Student: The target is a bacterial BON domain-containing protein: MDLLRSGTLAALLMVLPGAAGCQSLFSKARIESPEEAAISKSVKARLAAEKTVNLTSVEVETNSGTVYLSGVVTSLAARERALKLAWEVKGVQTVVNHLEVEK

The starting nanobody is: QVKLQESGGGLVQPGESLTLSCAVSVRIFSLFTVGWYRQAPGKQREMVASISSAGNTDYLDSVKGRFTVSRDNTKNTVKLQMNSLKPEDTAIYYCNAFKTRGNVYTQYWGQGTQVTVSS

Structure prediction before any mutation:
């Protein structure tokens, strides 16, 4: 229980898996560590700077070296571009694609 | 466990050549696209050359015609032949291997090898 570690506004205190099975004391509102947040910020910045397609709707979450991309983009080319931009960021080892293409 | 080890860096004069080698310790080398990236002080890391598992190559425009990437699937190695080296090619060169499985894209980096071309 107190494995929430202190549990206050600590920037990130990752916990045991699940404490409780469903995960979550706080685990759903997982807080990225400073390093993870820096990666997410860099990925978001690259997406926002892209001029050929609009990638500002892409949501980015980082867990360790894994970046998860989610949201809806307007084309397959936009999806491919978002994936490439994400993995070029320093510290990214894995990118998981949860982007959907608008119909 | 994936491990990449670069070798072959060094100090050379302009116009000389170097060959970089990357030993790629993976279970199934044919799943990977392997590339060379470089980073000069104060700059972002940039892709220099890549070679897919099928042997397709791609190059940074400024090195086309001077650099050649190749792979040896029997030795699990990828080489970068760098000819006509210029001072602007001075950087740390990193080997990168990546694979795609479904919606998951995974990459690995080597530690880098220094290439210095005197001015």
């Amino acid at each position: 229980m107190d494995l929430l570690r202190s549990g206050t506004l600590a920037a990130l205190l990752m916990v045991l898996p699940g404490a409780a099975g469903c995960q979550s004391l706080f685990s759903k509102a997982r807080i990225e560590s400073p390093e993870e947040a820096a990666i997410s910020k860099s990925v978001k910045a690259r997406l926002a700077a892209e001029k050929t397609v609009n990638l500002t709707s892409v949501e980015v979450e980082t867990n360790s070296g894994t970046v998860y991309l989610s949201g809806v983009v307007t084309s397959l080319a936009a999806r491919e571009r978002a994936l490439k931009l994400a993995w070029e960021v320093k510290g990214v080892q894995t990118v998981v694609n949860h982007l959907e293409v608008e119909k | 466990q994936v491990k990449l080890q670069e070798s072959g860096g060094g100090l050379v004069q302009p116009g000389e050549s170097l060959t970089l080698s990357c030993a790629v310790s993976v279970r199934i080398f044919s799943l990977f696209t392997v590339g060379w990236y470089r980073q000069a002080p104060g700059k972002q890391r940039e892709m220099v050359a890549s070679i897919s598992s099928a042997g397709n190559t791609d190059y940074l425009d400024s090195v086309k015609g001077r650099f050649t990437v190749s792979r040896d699937n029997t030795k699990n190695t990828v080489k970068l032949q760098m000819n006509s080296l210029k001072p602007e090619d001075t950087a740390i060169y990193y080997c990168n291997a990546f694979k795609t499985r479904g919606n998951v894209y995974t990459q690995y980096w080597g530690q880098g090898t220094q290439v210095t071309v005197s001015s």

Tutor: Every structure and outcome here is a computed prediction, untested by experiment.

Student: Numbering each chain sequentially, what does Asn103Asp + Thr106Tyr + Tyr108Trp do to the nanobody's CDR3 loop? Asn103 packs against and hydrogen-bonds with target Asn97, while the other two graze the target around Gln93.

Tutor: It is predicted to destabilize the complex, leaving no reliable pose. A charge at 103 may disturb those hydrogen bonds, but the three mutations can't be separated.

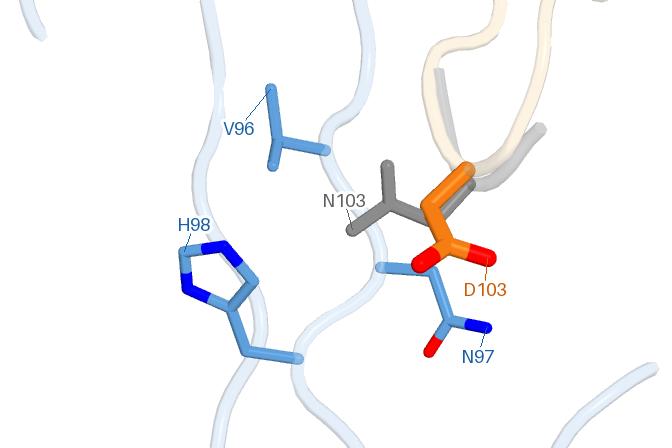
Asn103Asp near target Val96, Asn97 and His98, with the old side chain gray, the new one orange and target residues blue. Dashes in these pictures mark polar contacts in a single prediction; the description keeps to bonds found in a majority of the models.

Student: And Asn103Lys + Tyr105Ile? Tyr105 lies against target Leu83, Trp87 and Asn97, and pairs its backbone with Val95.

Tutor: The complex is predicted to be destabilized, with no dependable placement. Both residues touching target Asn97 change at once, which may be too much.

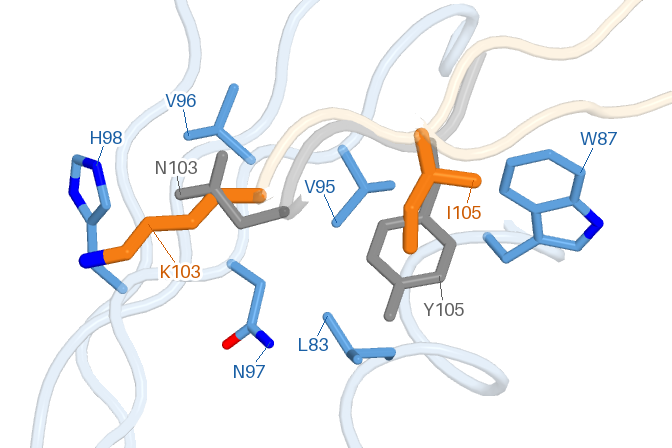
Tyr105Ile and Asn103Lys by target Leu83, Trp87 and Asn97.

Student: What about Asn103Ser + Tyr105Arg + Tyr108Leu, replacing those same two and the peripheral Tyr108?

Tutor: That is also predicted to destabilize the complex, and the pose is uncertain. Charged arginine probably suits the greasy patch of target Leu83 and Trp87 poorly.

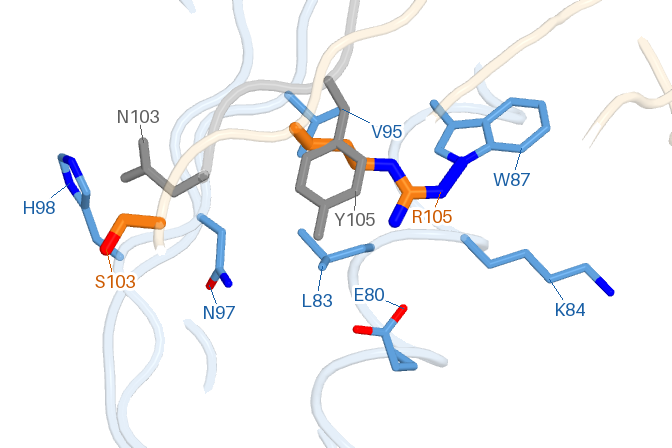
Tyr105Arg and Asn103Ser by target Leu83, Trp87 and Asn97.

Student: How about Phe98Lys + Thr100Ser? Neither CDR3 residue touches the target consistently.

Tutor: These are predicted to stabilize the complex greatly, and they enter the parent sequence. The pose shifts, Lys98 packs against target Trp87, and nanobody Thr106 gains a hydrogen bond to target Thr94. Ser100 makes no lasting contact. Lysine's flexible hydrocarbon stem may fit the indole ring well, though neither mutation appears alone.

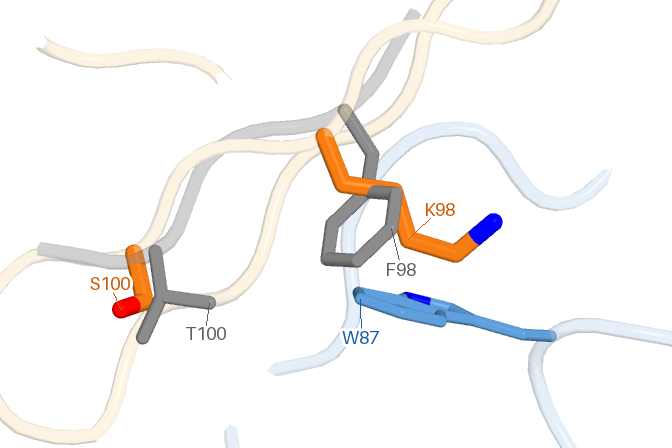
Phe98Lys and Thr100Ser with target Trp87.

Student: Then Lys98Ala + Tyr108Ser? Lys98 rests on target Trp87, and Tyr108 brushes Gln93.

Tutor: Strong destabilization is predicted. Ala98 still meets Trp87, but Ser108 loses touch, and the bond to target Thr94 disappears. Framework Gln44 picks up target Arg46. Alanine may simply cover too little of the tryptophan.

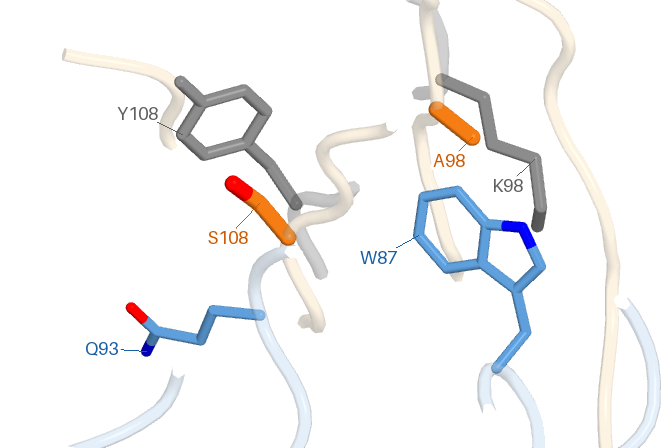
Lys98Ala and Tyr108Ser with target Trp87 and Gln93.

Student: What of Tyr105Phe + Thr106Asn? Tyr105 sits on target Leu83, Trp87 and Asn97, and Thr106 hydrogen-bonds to Thr94.

Tutor: Though conservative, the pair is predicted to destabilize the complex severely, and no credible pose remains. Asparagine favors extended strands less than threonine, which could matter beside a target strand, but the lost tyrosine hydroxyl may contribute.

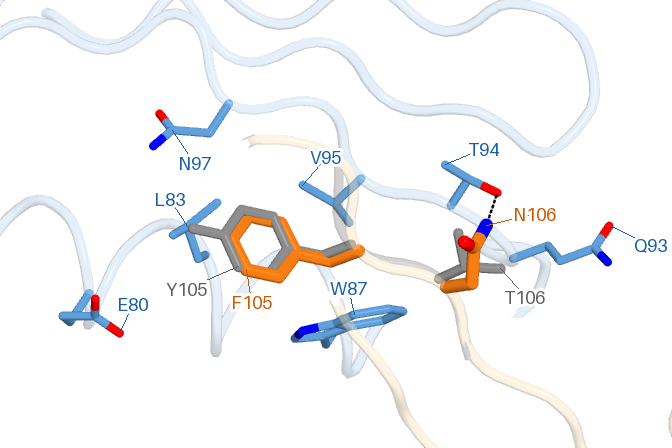
Tyr105Phe and Thr106Asn by target Leu83, Trp87 and Thr94.

Student: And Lys98Tyr + Val104Arg + Tyr105Pro? The old residues contact target Trp87, Val96 and the patch around Val95, respectively.

Tutor: The prediction is a heavily destabilized complex with no settled pose. Proline lacks a backbone NH, so it probably breaks the pairing with target Val95.

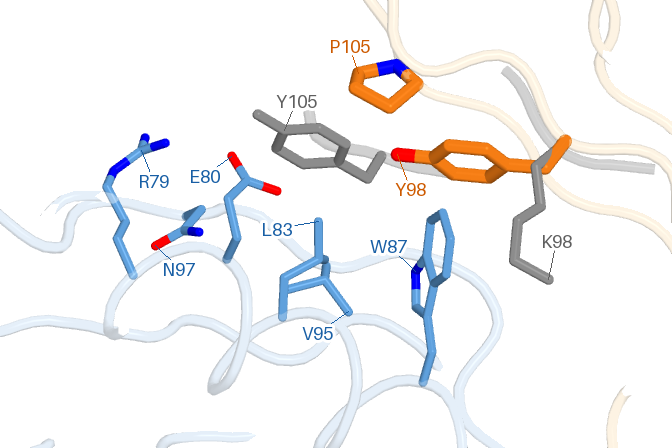
Tyr105Pro and Lys98Tyr overlaid on the parent's pose, near target Leu83, Trp87 and Val95.

Student: What about Tyr105Asn + Thr106Tyr + Gln107His? Beyond the contacts at 105 and 106, Gln107 packs against target Trp87 and Gln93 and hydrogen-bonds to the backbones of Trp87, Val92 and Gln93.

Tutor: They are predicted to destabilize the complex sharply, and the nanobody can't be placed reliably. Small, polar Asn105 would likely leave the hydrophobic patch poorly covered.

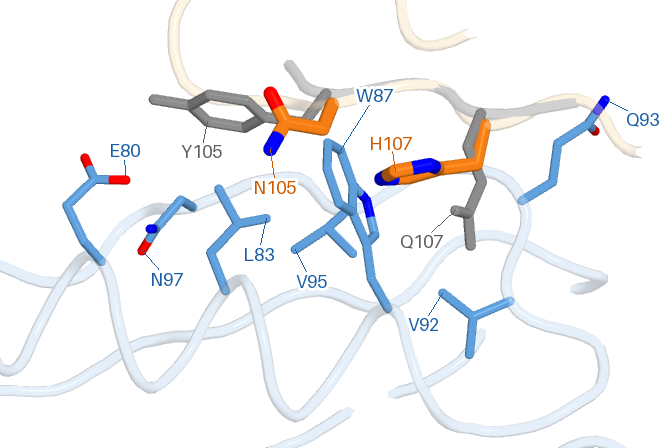
Tyr105Asn and Gln107His overlaid on the parent's pose, near target Leu83, Trp87 and Gln93.

Student: And Asn103Ala + Tyr105Arg + Thr106Ile? In this parent, Asn103 bonds to target His98 as well as Asn97, Tyr105 covers Leu83 and Trp87, and Thr106 bonds to Thr94.

Tutor: Again, strong destabilization is predicted, without a trustworthy pose. Alanine and isoleucine can't make side-chain hydrogen bonds, and arginine brings charge to a nonpolar site. Any of these could be responsible.

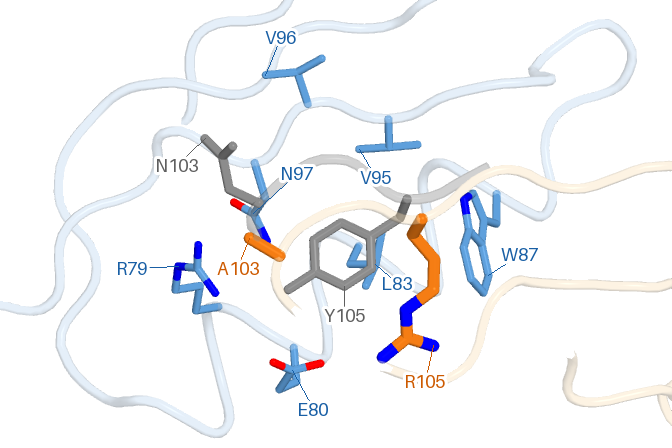
Tyr105Arg and Asn103Ala overlaid on the parent's pose, near target Leu83, Trp87 and Asn97.

Student: How does Lys98Leu + Gln107Val fare? Both old residues touch target Trp87, and Gln107 has its three backbone partners.

Tutor: This round is predicted to stabilize the complex and becomes the parent sequence. Both new residues pack against Trp87. Val107 keeps the packing and backbone pairing with target Gln93, but gives up glutamine's other hydrogen bonds. Framework Tyr37 and Arg45 now bond to target Glu88 and Arg46, respectively, while the His98 and Thr94 bonds and Tyr105's contact with Asn97 vanish. Nonpolar cover for the tryptophan plausibly outweighs those losses.

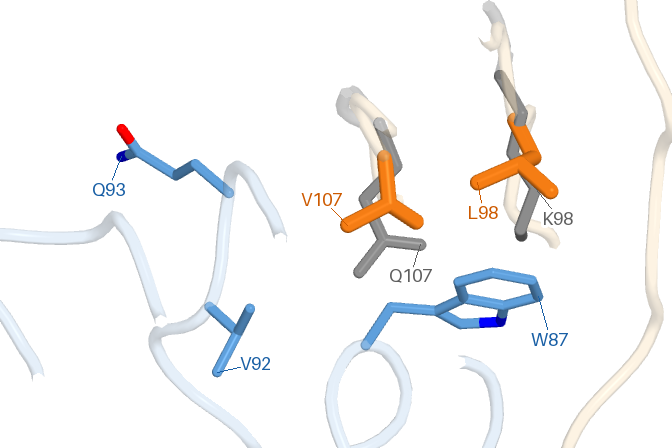
Gln107Val and Lys98Leu with target Trp87, Val92 and Gln93.

Student: What about Val34Met + Tyr105Ile + Thr106Tyr? Val34 in CDR1 has no steady contact, Tyr105 lies on target Leu83 and Trp87, and Thr106 now only skims Gln93 and Thr94.

Tutor: The complex is predicted to be stabilized, so all three join the parent sequence. Ile105 preserves that packing and the backbone pairing with target Val95, Tyr106 leans on target Thr94, and framework Tyr37 adds a hydrogen bond to Trp87. Met34 stays out of contact. Ile105 and Tyr106 both appeared in destabilized variants earlier, so their effect seems to depend on the accompanying residues.

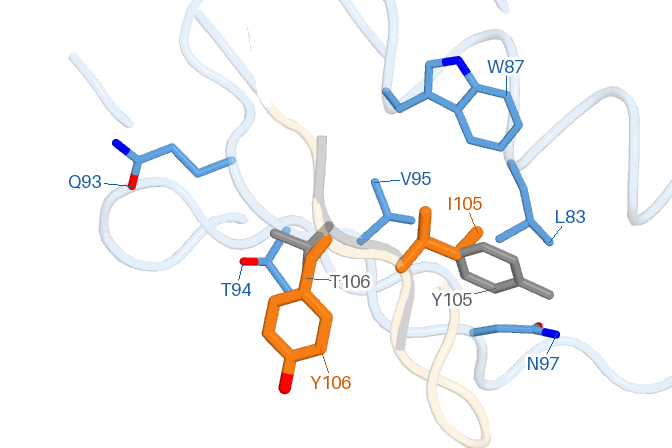
Tyr105Ile and Thr106Tyr by target Leu83, Trp87 and Thr94.

Student: And Phe32Tyr + Ser53Thr + Arg101Glu, one in each CDR? None holds a contact with the target.

Tutor: Predicted stability is about unchanged, and the parent sequence stays. The replacements make no steady contacts either, which probably explains why even a charge reversal passes unnoticed.

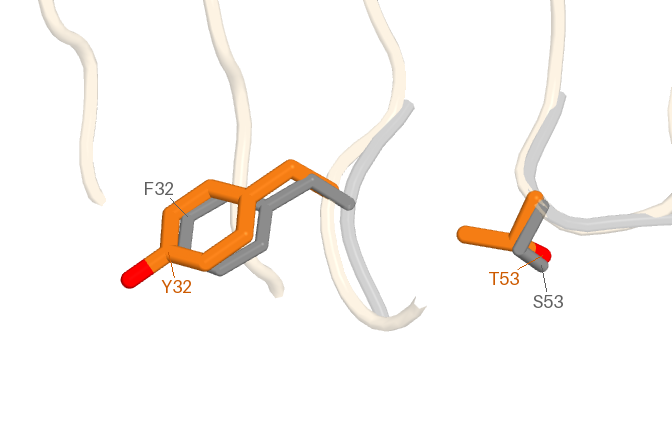
Phe32Tyr and Ser53Thr, with no target residue close enough to draw.

Student: What happens with Leu98Ile + Asn103Gly + Tyr106Arg? The old residues touch target Trp87, Asn97 and Thr94, respectively.

Tutor: A large destabilization is predicted, and the pose becomes unreliable. Glycine may loosen the backbone pairing with Asn97, although two packing residues change alongside it.

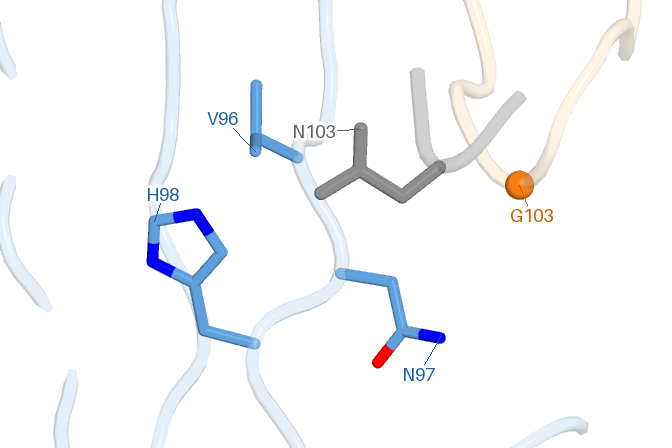
Asn103Gly near target Val96, Asn97 and His98.

Student: And Leu98Phe + Ile105Tyr, restoring two starting residues? Both current side chains lie on target Trp87, and Ile105 also meets Leu83.

Tutor: That is predicted to destabilize the complex greatly. The aromatics keep those contacts, but nanobody Tyr37 loses its bond to target Trp87, and Val107 stops packing against target Gln93. Two bulky rings may crowd the tryptophan and displace their neighbors.

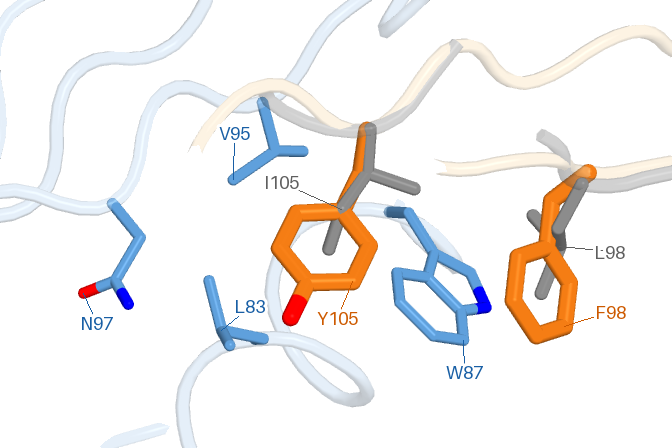
Ile105Tyr and Leu98Phe by target Leu83, Trp87 and Val95.

Student: How about Ala54Gly + Arg101Glu? Neither Ala54 in CDR2 nor Arg101 steadily touches the target.

Tutor: The predicted stability hardly moves, so the parent sequence is kept. Framework Gln44 gains a contact with target Arg46, but both mutated positions remain off the interface, which likely explains the indifference.

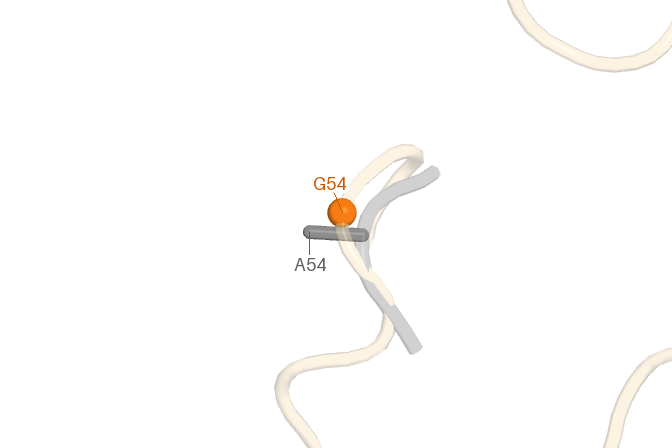
Ala54Gly, with no target residue close enough to draw.

Student: And Leu98Asp + Tyr106Gly + Val107Pro? These residues pack against target Trp87, Thr94 and Gln93, with Val107 also pairing backbones with Gln93.

Tutor: They are predicted to destabilize the complex badly, leaving no believable pose. Aspartate puts charge against the indole, glycine removes packing, and proline likely disrupts the backbone pairing.

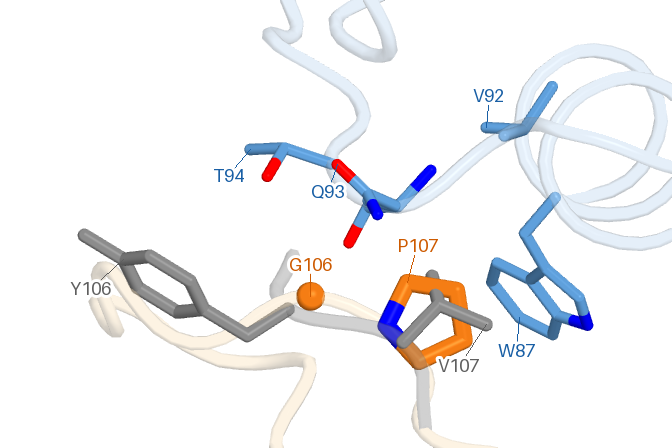
Val107Pro and Tyr106Gly overlaid on the parent's pose, near target Trp87, Gln93 and Thr94.

Student: Which design comes out best overall?

Tutor: The one carrying Val34Met + Phe98Leu + Thr100Ser + Tyr105Ile + Thr106Tyr + Gln107Val. Its modelled interface is confident, and the complex is predicted to be far more stable than at the start. Its sequence is: QVKLQESGGGLVQPGESLTLSCAVSVRIFSLFTMGWYRQAPGKQREMVASISSAGNTDYLDSVKGRFTVSRDNTKNTVKLQMNSLKPEDTAIYYCNALKSRGNVIYVYWGQGTQVTVSS

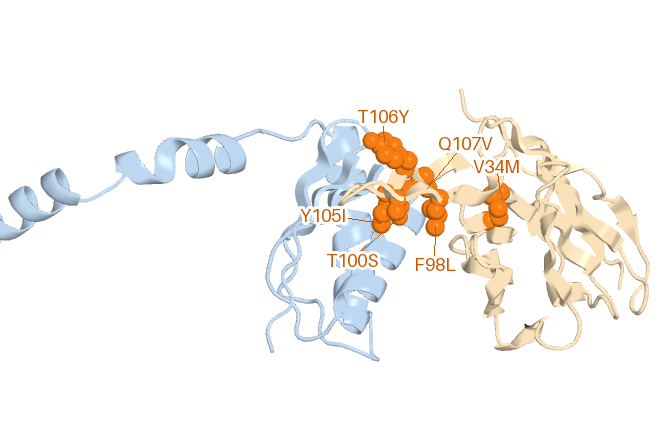
The final complex, with the target pale blue, the nanobody pale orange and side chains that differ from the start as orange spheres.

Student: So what does this target want from a binder?

Tutor: The predictions favor a CDR3 that runs along a target strand, with nanobody positions 103, 105 and 107 pairing backbones with target Asn97, Val95 and Gln93. They also favor medium-sized aliphatic side chains around the target's helical Trp87: Leu98, Val107 and Ile105, which also covers target Leu83. Nanobody Tyr106 packs against target Thr94, and framework Tyr37 hydrogen-bonds to target Trp87 and Glu88.

Asn103 looks worth keeping, since every variant replacing it is predicted to destabilize the complex. The predictions argue against proline or glycine in the paired stretch, arginine or asparagine at 105, alanine or aspartate at 98, and aromatic rings at both 98 and 105. Because the mutations always come in groups, these preferences are inferences about combinations.